Mutations in a minibinder against a BON domain-containing protein

The target is a BON domain-containing protein from Devosia pacifica.

Target sequence: MRGGQPEKCISSRERAMRDMVMSAVRSKIARDRLRCDQVIISGRPMLTKYRERILRGEFENISLRRSILIADAVGVQIDLQVAA

Starting binder sequence: MTLEVRLSNGSSMEFPLDKKKLKRPGYKATAKEIIRLYLLLSRRASRATREALRRILREIEAVPVEEEDEDDD

Backbone model:
Amino acid sequence: MRGGQPEKCISSRERAMRDMVMSAVRSKIARDRLRCDQVIISGRPMLTKYRERILRGEFENISLRRSILIADAVGVQIDLQVAA
Amino acid sequence: MTLEVRLSNGSSMEFPLDKKKLKRPGYKATAKEIIRLYLLLSRRASRATREALRRILREIEAVPVEEEDEDDD
Repeated sequence: MRGGQPEKCISSRERAMRDMVMSAVRSKIARDRLRCDQVIISGRPMLTKYRERILRGEFENISLRRSILIADAVGVQIDLQVAA
Repeated sequence: MTLEVRLSNGSSMEFPLDKKKLKRPGYKATAKEIIRLYLLLSRRASRATREALRRILREIEAVPVEEEDEDDD
């Protein structure tokens, strides 16, 4: 079910982190010349128009959650550390 | 307490986990999601790191969510 809205109101910090993640994704796709069939998200290859939007820097419809899943699929490593 | 999110391209960003921010429902939800996804997807995290993050996730879940204003009920 596609219930709920595809775009949600997000905080500026969440948006900034999404943009940081997606910028790394964009660079990785461009640098490694990744094709859609090489990027598998939830068992499905990335759509061509989705790849083109990413390469154009159009991240507005990508949630932070989705951006993290995409980063994993393209090989952008995410490291999480806790600082006191 | 702060989560540091670091990417393989060298970029990084901090995500503070102070209790005041965690009482905000959107912020709490985002913090939980970041940790959950990392635990699900990461192959590189040590066992100690995973245990620490699971402990922190439980602490975050225990912070009661405040409505943004003292709601009328």

All structures and outcomes here are computational predictions, and none has been tested experimentally.

Design 1 gives the binder proline in place of Leu3, arginine in place of Glu4 and glutamate in place of Ser8. The original residues respectively touch target Leu80 and form backbone hydrogen bonds with target Gln81 and Gln77. The design comes out far behind in the prediction, with no reliable placement on the target. Proline may disrupt strand pairing, although its effect is not isolated.

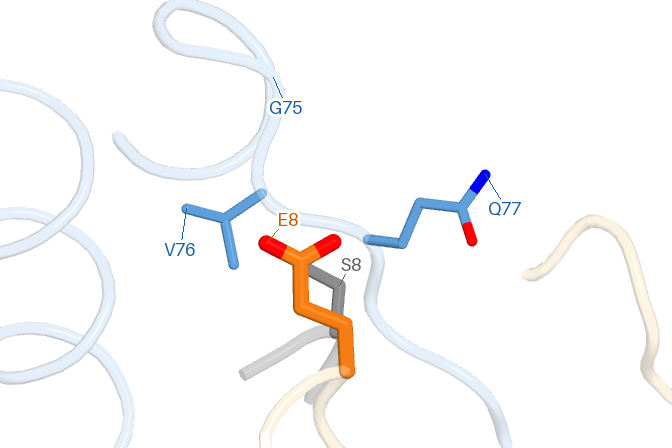
Glutamate in place of binder Ser8 near target Val76 and Gln77, with the old side chain gray, the new one orange and target residues blue. Here and below, any dashes link polar atoms that lie close in one sampled model; the discussion ignores those that don't recur across predictions.

Design 2 has isoleucine in place of Leu3 and histidine in place of Tyr38. Both old residues contact target Leu80, and the tyrosine also reaches target Ile78 and Asp79. Predicted affinity decreases sharply. No dependable complex emerges, so contacts cannot explain the loss.

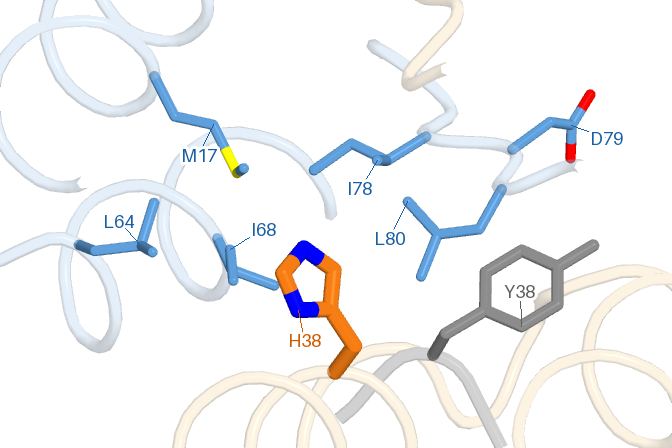
Histidine in place of binder Tyr38, near target Ile78, Asp79 and Leu80.

Design 3 puts aspartate in place of Glu4, glycine in place of Ser11 and methionine in place of Pro16, which meet target Gln81, Met20 and Arg13, respectively. The combination is predicted to be severely damaging, and the binder's position becomes uncertain. Aspartate and glycine are poor strand formers and may destabilize the sheet.

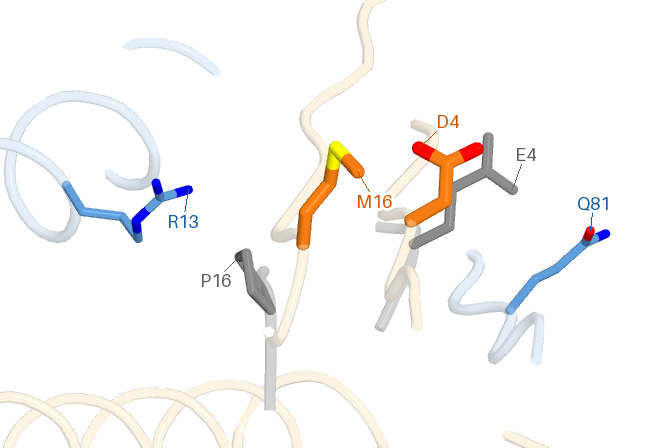
Aspartate in place of binder Glu4 and methionine in place of Pro16, with target Arg13 and Gln81.

Design 4 has isoleucine in place of Glu4, the backbone partner of target Gln81, and methionine in place of Thr30, which hydrogen-bonds to target Glu14. Predicted affinity increases, and this design replaces the start as the parent sequence. The isoleucine keeps the pairing and adds packing against Gln81, while the methionine rests on Glu14 without the hydrogen bond. Better strand propensity and added nonpolar surface could both contribute.

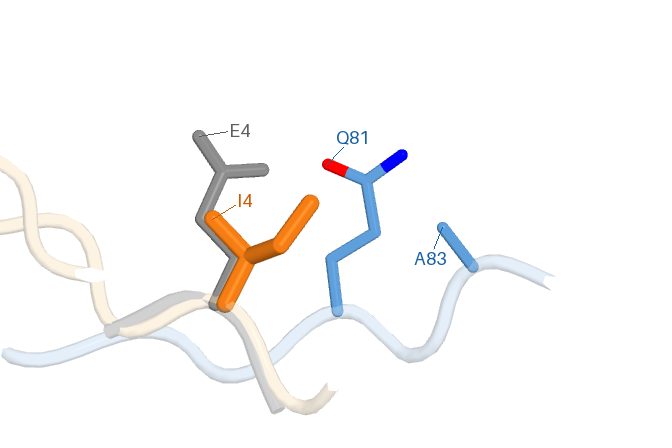
Isoleucine in place of binder Glu4, beside target Gln81 and Ala83.

Design 5 introduces arginine in place of Ala29 and asparagine in place of Ser42, neither in steady contact with the target. Predicted affinity is essentially unchanged, and the parent sequence stays. The new residues only graze target Glu7 and Ile78, probably too lightly to matter.

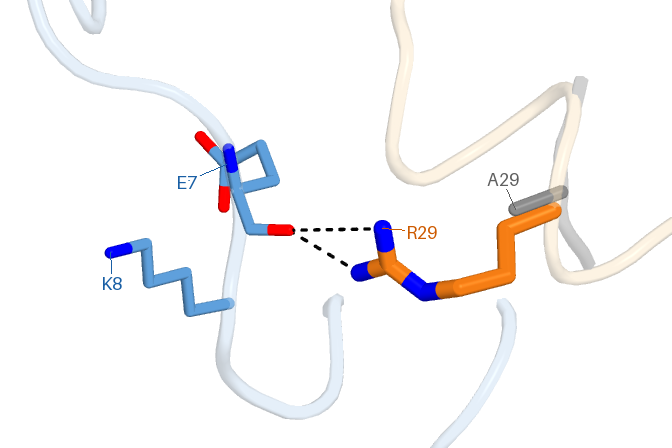
Arginine in place of binder Ala29, near target Glu7 and Lys8.

Design 6 combines valine in place of Thr2, arginine in place of Ala29 and valine in place of Tyr38. The threonine pairs with the backbone of target Ala83, and the tyrosine lies along target Ile78 to Leu80. The mutations are predicted to be tolerated but are not kept. Pairing persists and binder Val38 still touches target Ile78 and Leu80, suggesting that the aromatic ring is dispensable.

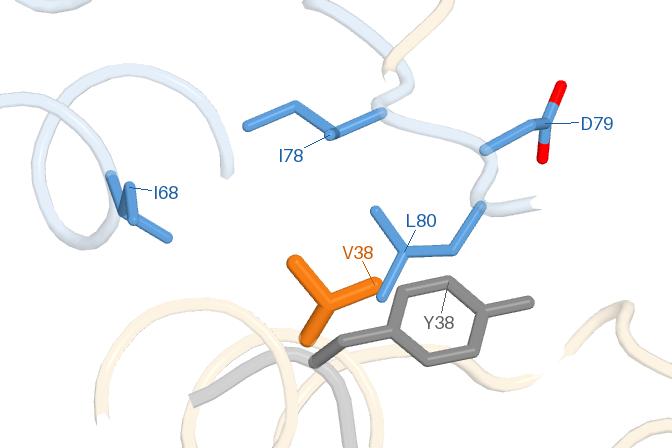
Valine in place of binder Tyr38, with target Ile68, Ile78 and Leu80.

Design 7 has isoleucine in place of Leu7, which sits against target Met20, Val21 and Ile78, and asparagine in place of Tyr27, which brushes target Arg13. In the prediction it falls far behind. The isoleucine misses Val21 and the asparagine makes no lasting contact; either change could be responsible.

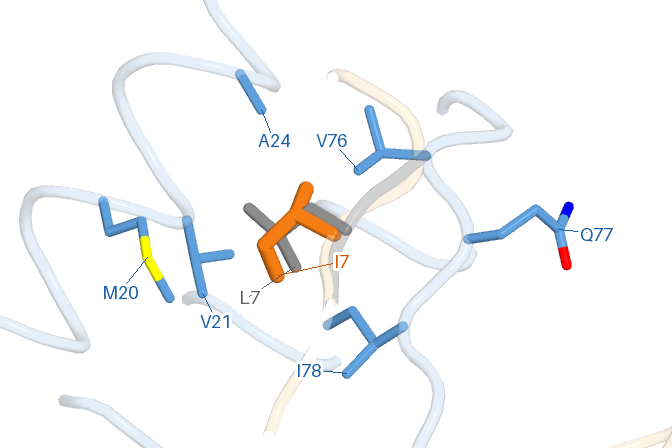
Isoleucine in place of binder Leu7, among target Met20, Val21 and Ile78.

Design 8 places threonine in place of Arg6, which hydrogen-bonds to target Asp79 and Gln81, and lysine in place of Leu37, which contacts target Arg65 and Ile68. Predicted affinity decreases. The threonine retains only the backbone bond to Asp79, while the lysine gains a salt bridge to target Glu14 but leaves Ile68. The charge pair may not repay the lost hydrophobic packing.

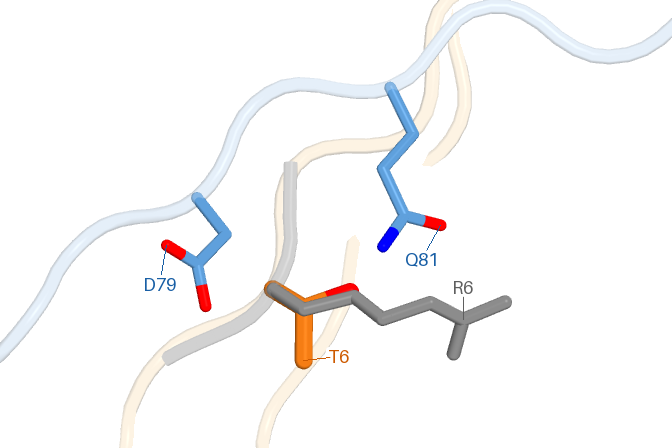
Threonine in place of binder Arg6, beside target Asp79 and Gln81.

Design 9 carries serine in place of binder Glu14, glutamate in place of Pro16 and methionine in place of Leu53. The first two positions adjoin target Arg13, and the third skims target Val82. The design comes out level in the prediction and is set aside. The serine preserves a backbone hydrogen bond to Arg13, and the methionine packs along target Leu80 to Val82 without evident benefit.

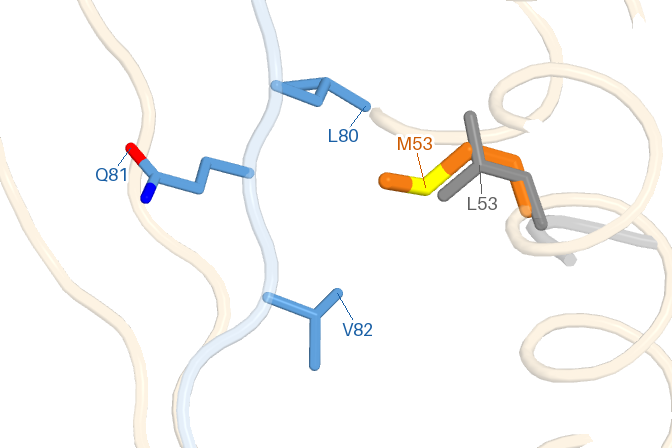
Methionine in place of binder Leu53, with target Leu80, Gln81 and Val82.

Design 10 has isoleucine in place of Leu7, leucine in place of Ile35 and isoleucine in place of Leu41. The old residues respectively contact the target's Val21 patch, graze its Leu80, and touch its Leu69 and Asp72. The set is predicted to be damaging. Packing on Leu80 improves, but Val21 and Leu69 are lost, suggesting that isoleucine's branching shortens the reach at positions 7 and 41.

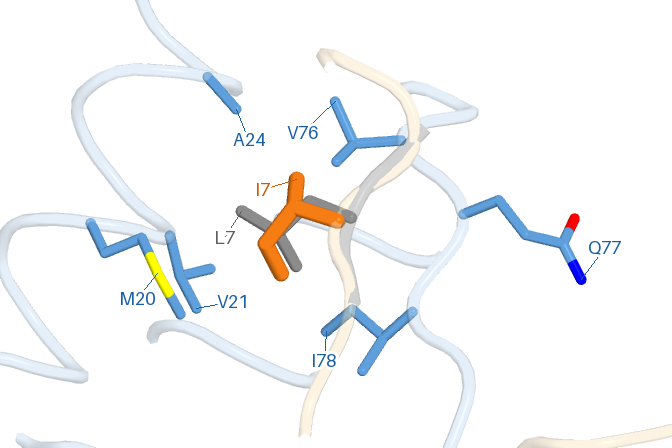
Isoleucine in place of binder Leu7, near target Met20, Val21 and Ala24.

Design 11 uses arginine in place of Tyr27, serine in place of Glu33 and valine in place of Ile56. The first two lightly touch target Arg13 and Arg65, and the third rests on target Val82. A large decrease in predicted affinity follows. The valine keeps its contact and the serine has no steady one, while the arginine approaches target Arg13, so charge repulsion may contribute.

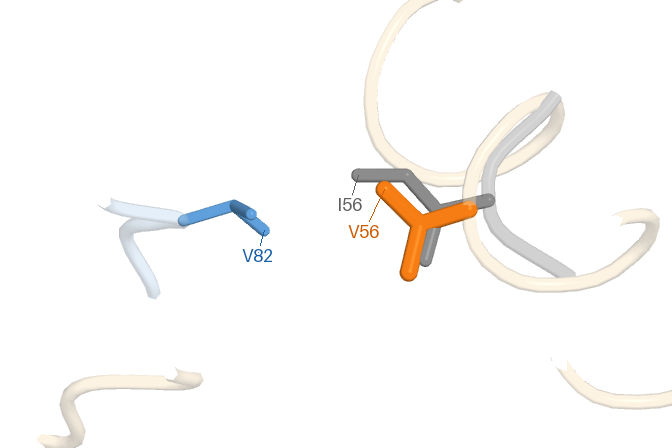
Valine in place of binder Ile56, beside target Val82.

Design 12 has leucine in place of Phe15, which covers target Arg13 and Met17, and proline in place of Tyr38, which lies on the target strand. It comes out behind in the prediction. The leucine loses Met17, and the proline, though touching target Ile68, Ile78 and Leu80, may distort its own helix.

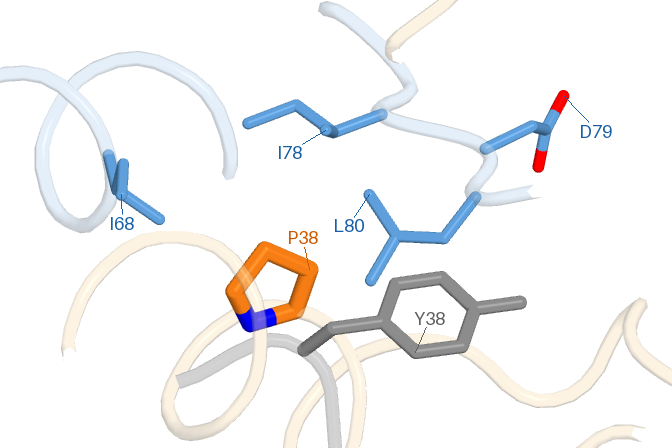
Proline in place of binder Tyr38, with target Ile68, Ile78 and Leu80.

Design 13 introduces glutamine in place of Met1, valine in place of Thr2 and lysine in place of Glu33. The old residues respectively touch target Val82, pair with target Ala83 and graze target Arg65. The combination is predicted to be advantageous and becomes the parent sequence. The first two positions keep their contacts, while the lysine forms a salt bridge with target Glu14 and a hydrogen bond to the backbone of target Lys8. These plausibly explain the gain, although the lysine is not tested alone.

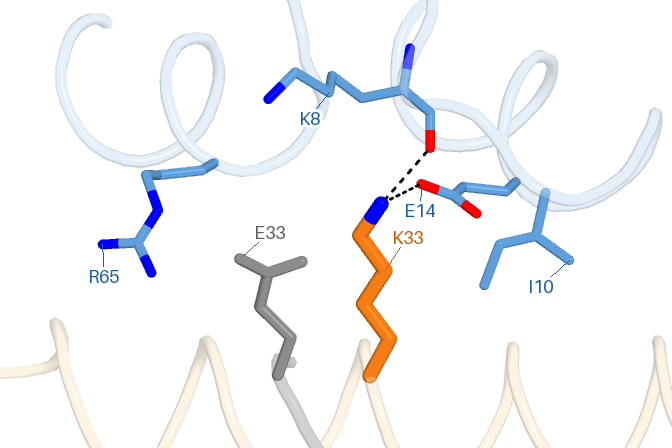
Lysine in place of binder Glu33, with target Lys8, Glu14 and Arg65.

Design 14 has alanine in place of Val5, threonine in place of Arg6 and arginine in place of Ala29. The originals contact target Met17 and Leu80, bond to target Asp79 and Gln81, and brush target Ile10, respectively. Predicted affinity holds steady, and the parent sequence stays. Binder Ala5 makes only glancing contacts, but the preserved backbone bond to Asp79 may help hold the strand.

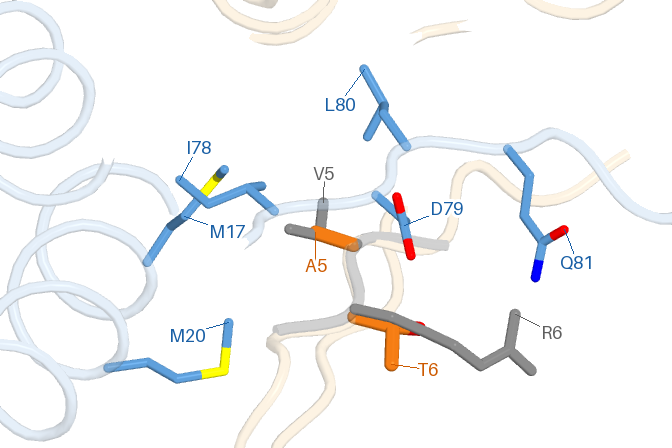
Alanine in place of binder Val5 and threonine in place of Arg6, near target Met17, Asp79 and Leu80.

Design 15 pairs threonine in place of Arg6, opposite target Asp79 and Gln81, with arginine in place of the noncontacting Glu51. The prediction shows no real change, and neither is kept. The backbone bond survives, so the lost bond to Gln81 appears expendable.

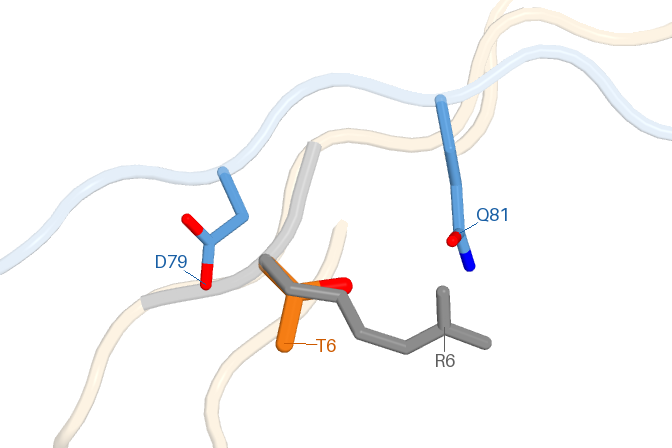
Threonine in place of binder Arg6, with target Asp79 and Gln81.

Design 16 again has threonine in place of Arg6, with valine in place of Ser12, which skims target Met20, and glutamate in place of the noncontacting Pro64. These are predicted to be tolerated, without displacing the parent sequence. The threonine still pairs with target Asp79 and the valine remains peripheral, which probably explains the neutrality.

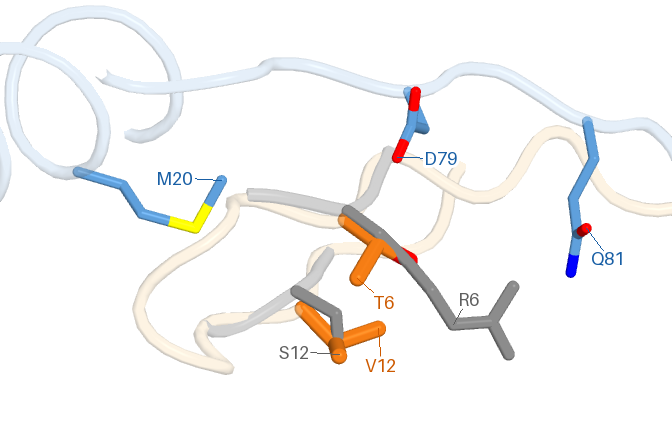
Threonine in place of binder Arg6 and valine in place of Ser12, with target Met20, Asp79 and Gln81.

Design 17 puts glutamine in place of Leu3, leucine in place of Ile4 and glycine in place of Arg6, all facing target Asp79 to Gln81. Predicted affinity decreases steeply, and the binder cannot be placed reliably. Losing a hydrophobic side chain while adding flexible glycine may undo the strand pairing.

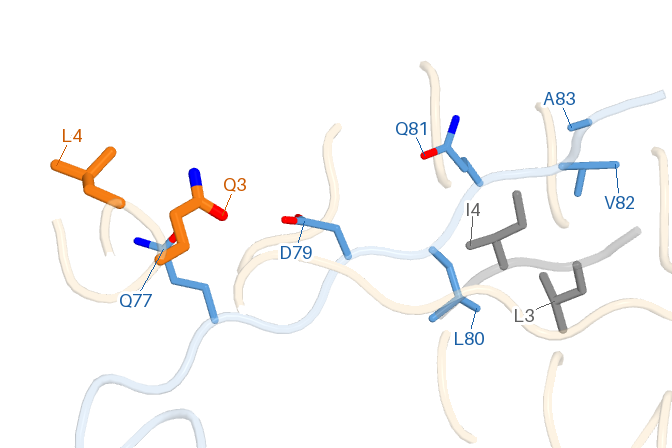
Leucine in place of binder Ile4 and glutamine in place of Leu3, overlaid on the parent's pose beside target Asp79 to Ala83.

Design 18 has lysine in place of Met30, which touches target Arg13 and Glu14, and isoleucine in place of Leu37, which touches target Leu64, Arg65 and Ile68. It comes out far behind in the prediction. The lysine moves to target Lys8 and Ile10, and the isoleucine meets Glu14 but loses Arg65 and Ile68, suggesting a poorly seated binder helix.

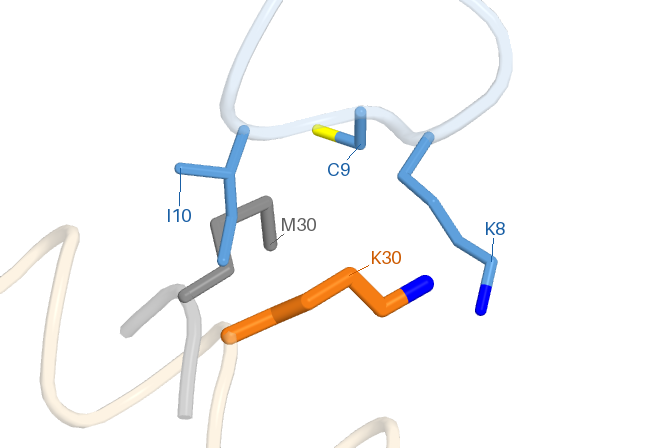
Lysine in place of binder Met30 near target Lys8, Cys9 and Ile10, with the old binder overlaid on the new pose.

Design 19 carries glycine in place of Ile34, which contacts target Met17, and valine in place of Leu40, which grazes target Arg65. The pair is predicted to be strongly damaging. The glycine only brushes target Leu80 and the valine has no stable contact. Glycine probably leaves a cavity and loosens the helix.

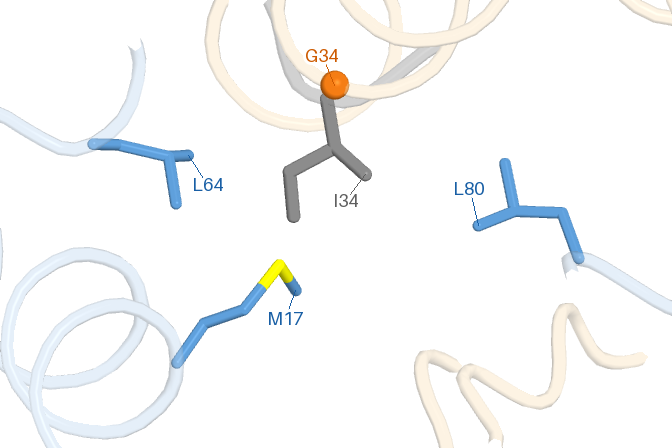
Glycine in place of binder Ile34, among target Met17, Leu64 and Leu80.

Design 13 is the best overall, coming out far ahead of the start in the prediction, with a confidently modelled interface. Its new residues are Gln1, Val2, Ile4, Met30 and Lys33.

Final binder sequence: QVLIVRLSNGSSMEFPLDKKKLKRPGYKAMAKKIIRLYLLLSRRASRATREALRRILREIEAVPVEEEDEDDD

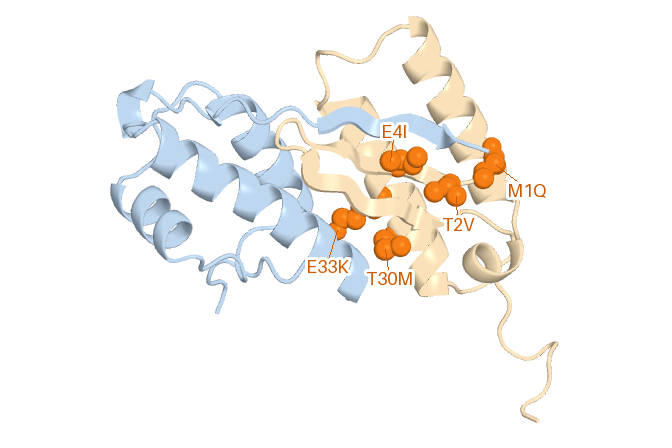
The final complex, with the target pale blue, the binder pale orange and side chains that differ from the start as orange spheres.

The predictions favor a binder strand whose positions 2, 4, 6 and 8 pair with the backbone of target Ala83, Gln81, Asp79 and Gln77, with valine, isoleucine and threonine acceptable at positions 2, 4 and 6, respectively. They also favor hydrophobic cover: binder Leu3 on target Leu80, binder Leu7 on target Met20 and Val21, binder Phe15 and Ile34 on target Met17, and binder Leu37 and Leu41 on target Ile68 and Leu69. Methionine at 30 and lysine at 33 suit the area around target Glu14, and position 38 accepts tyrosine or valine. Because the mutations come in groups, individual preferences remain inferences. With that caveat, the predictions disfavor proline or glycine in the contacting strands and helix, isoleucine for the packing leucines, and added positive charge near target Arg13.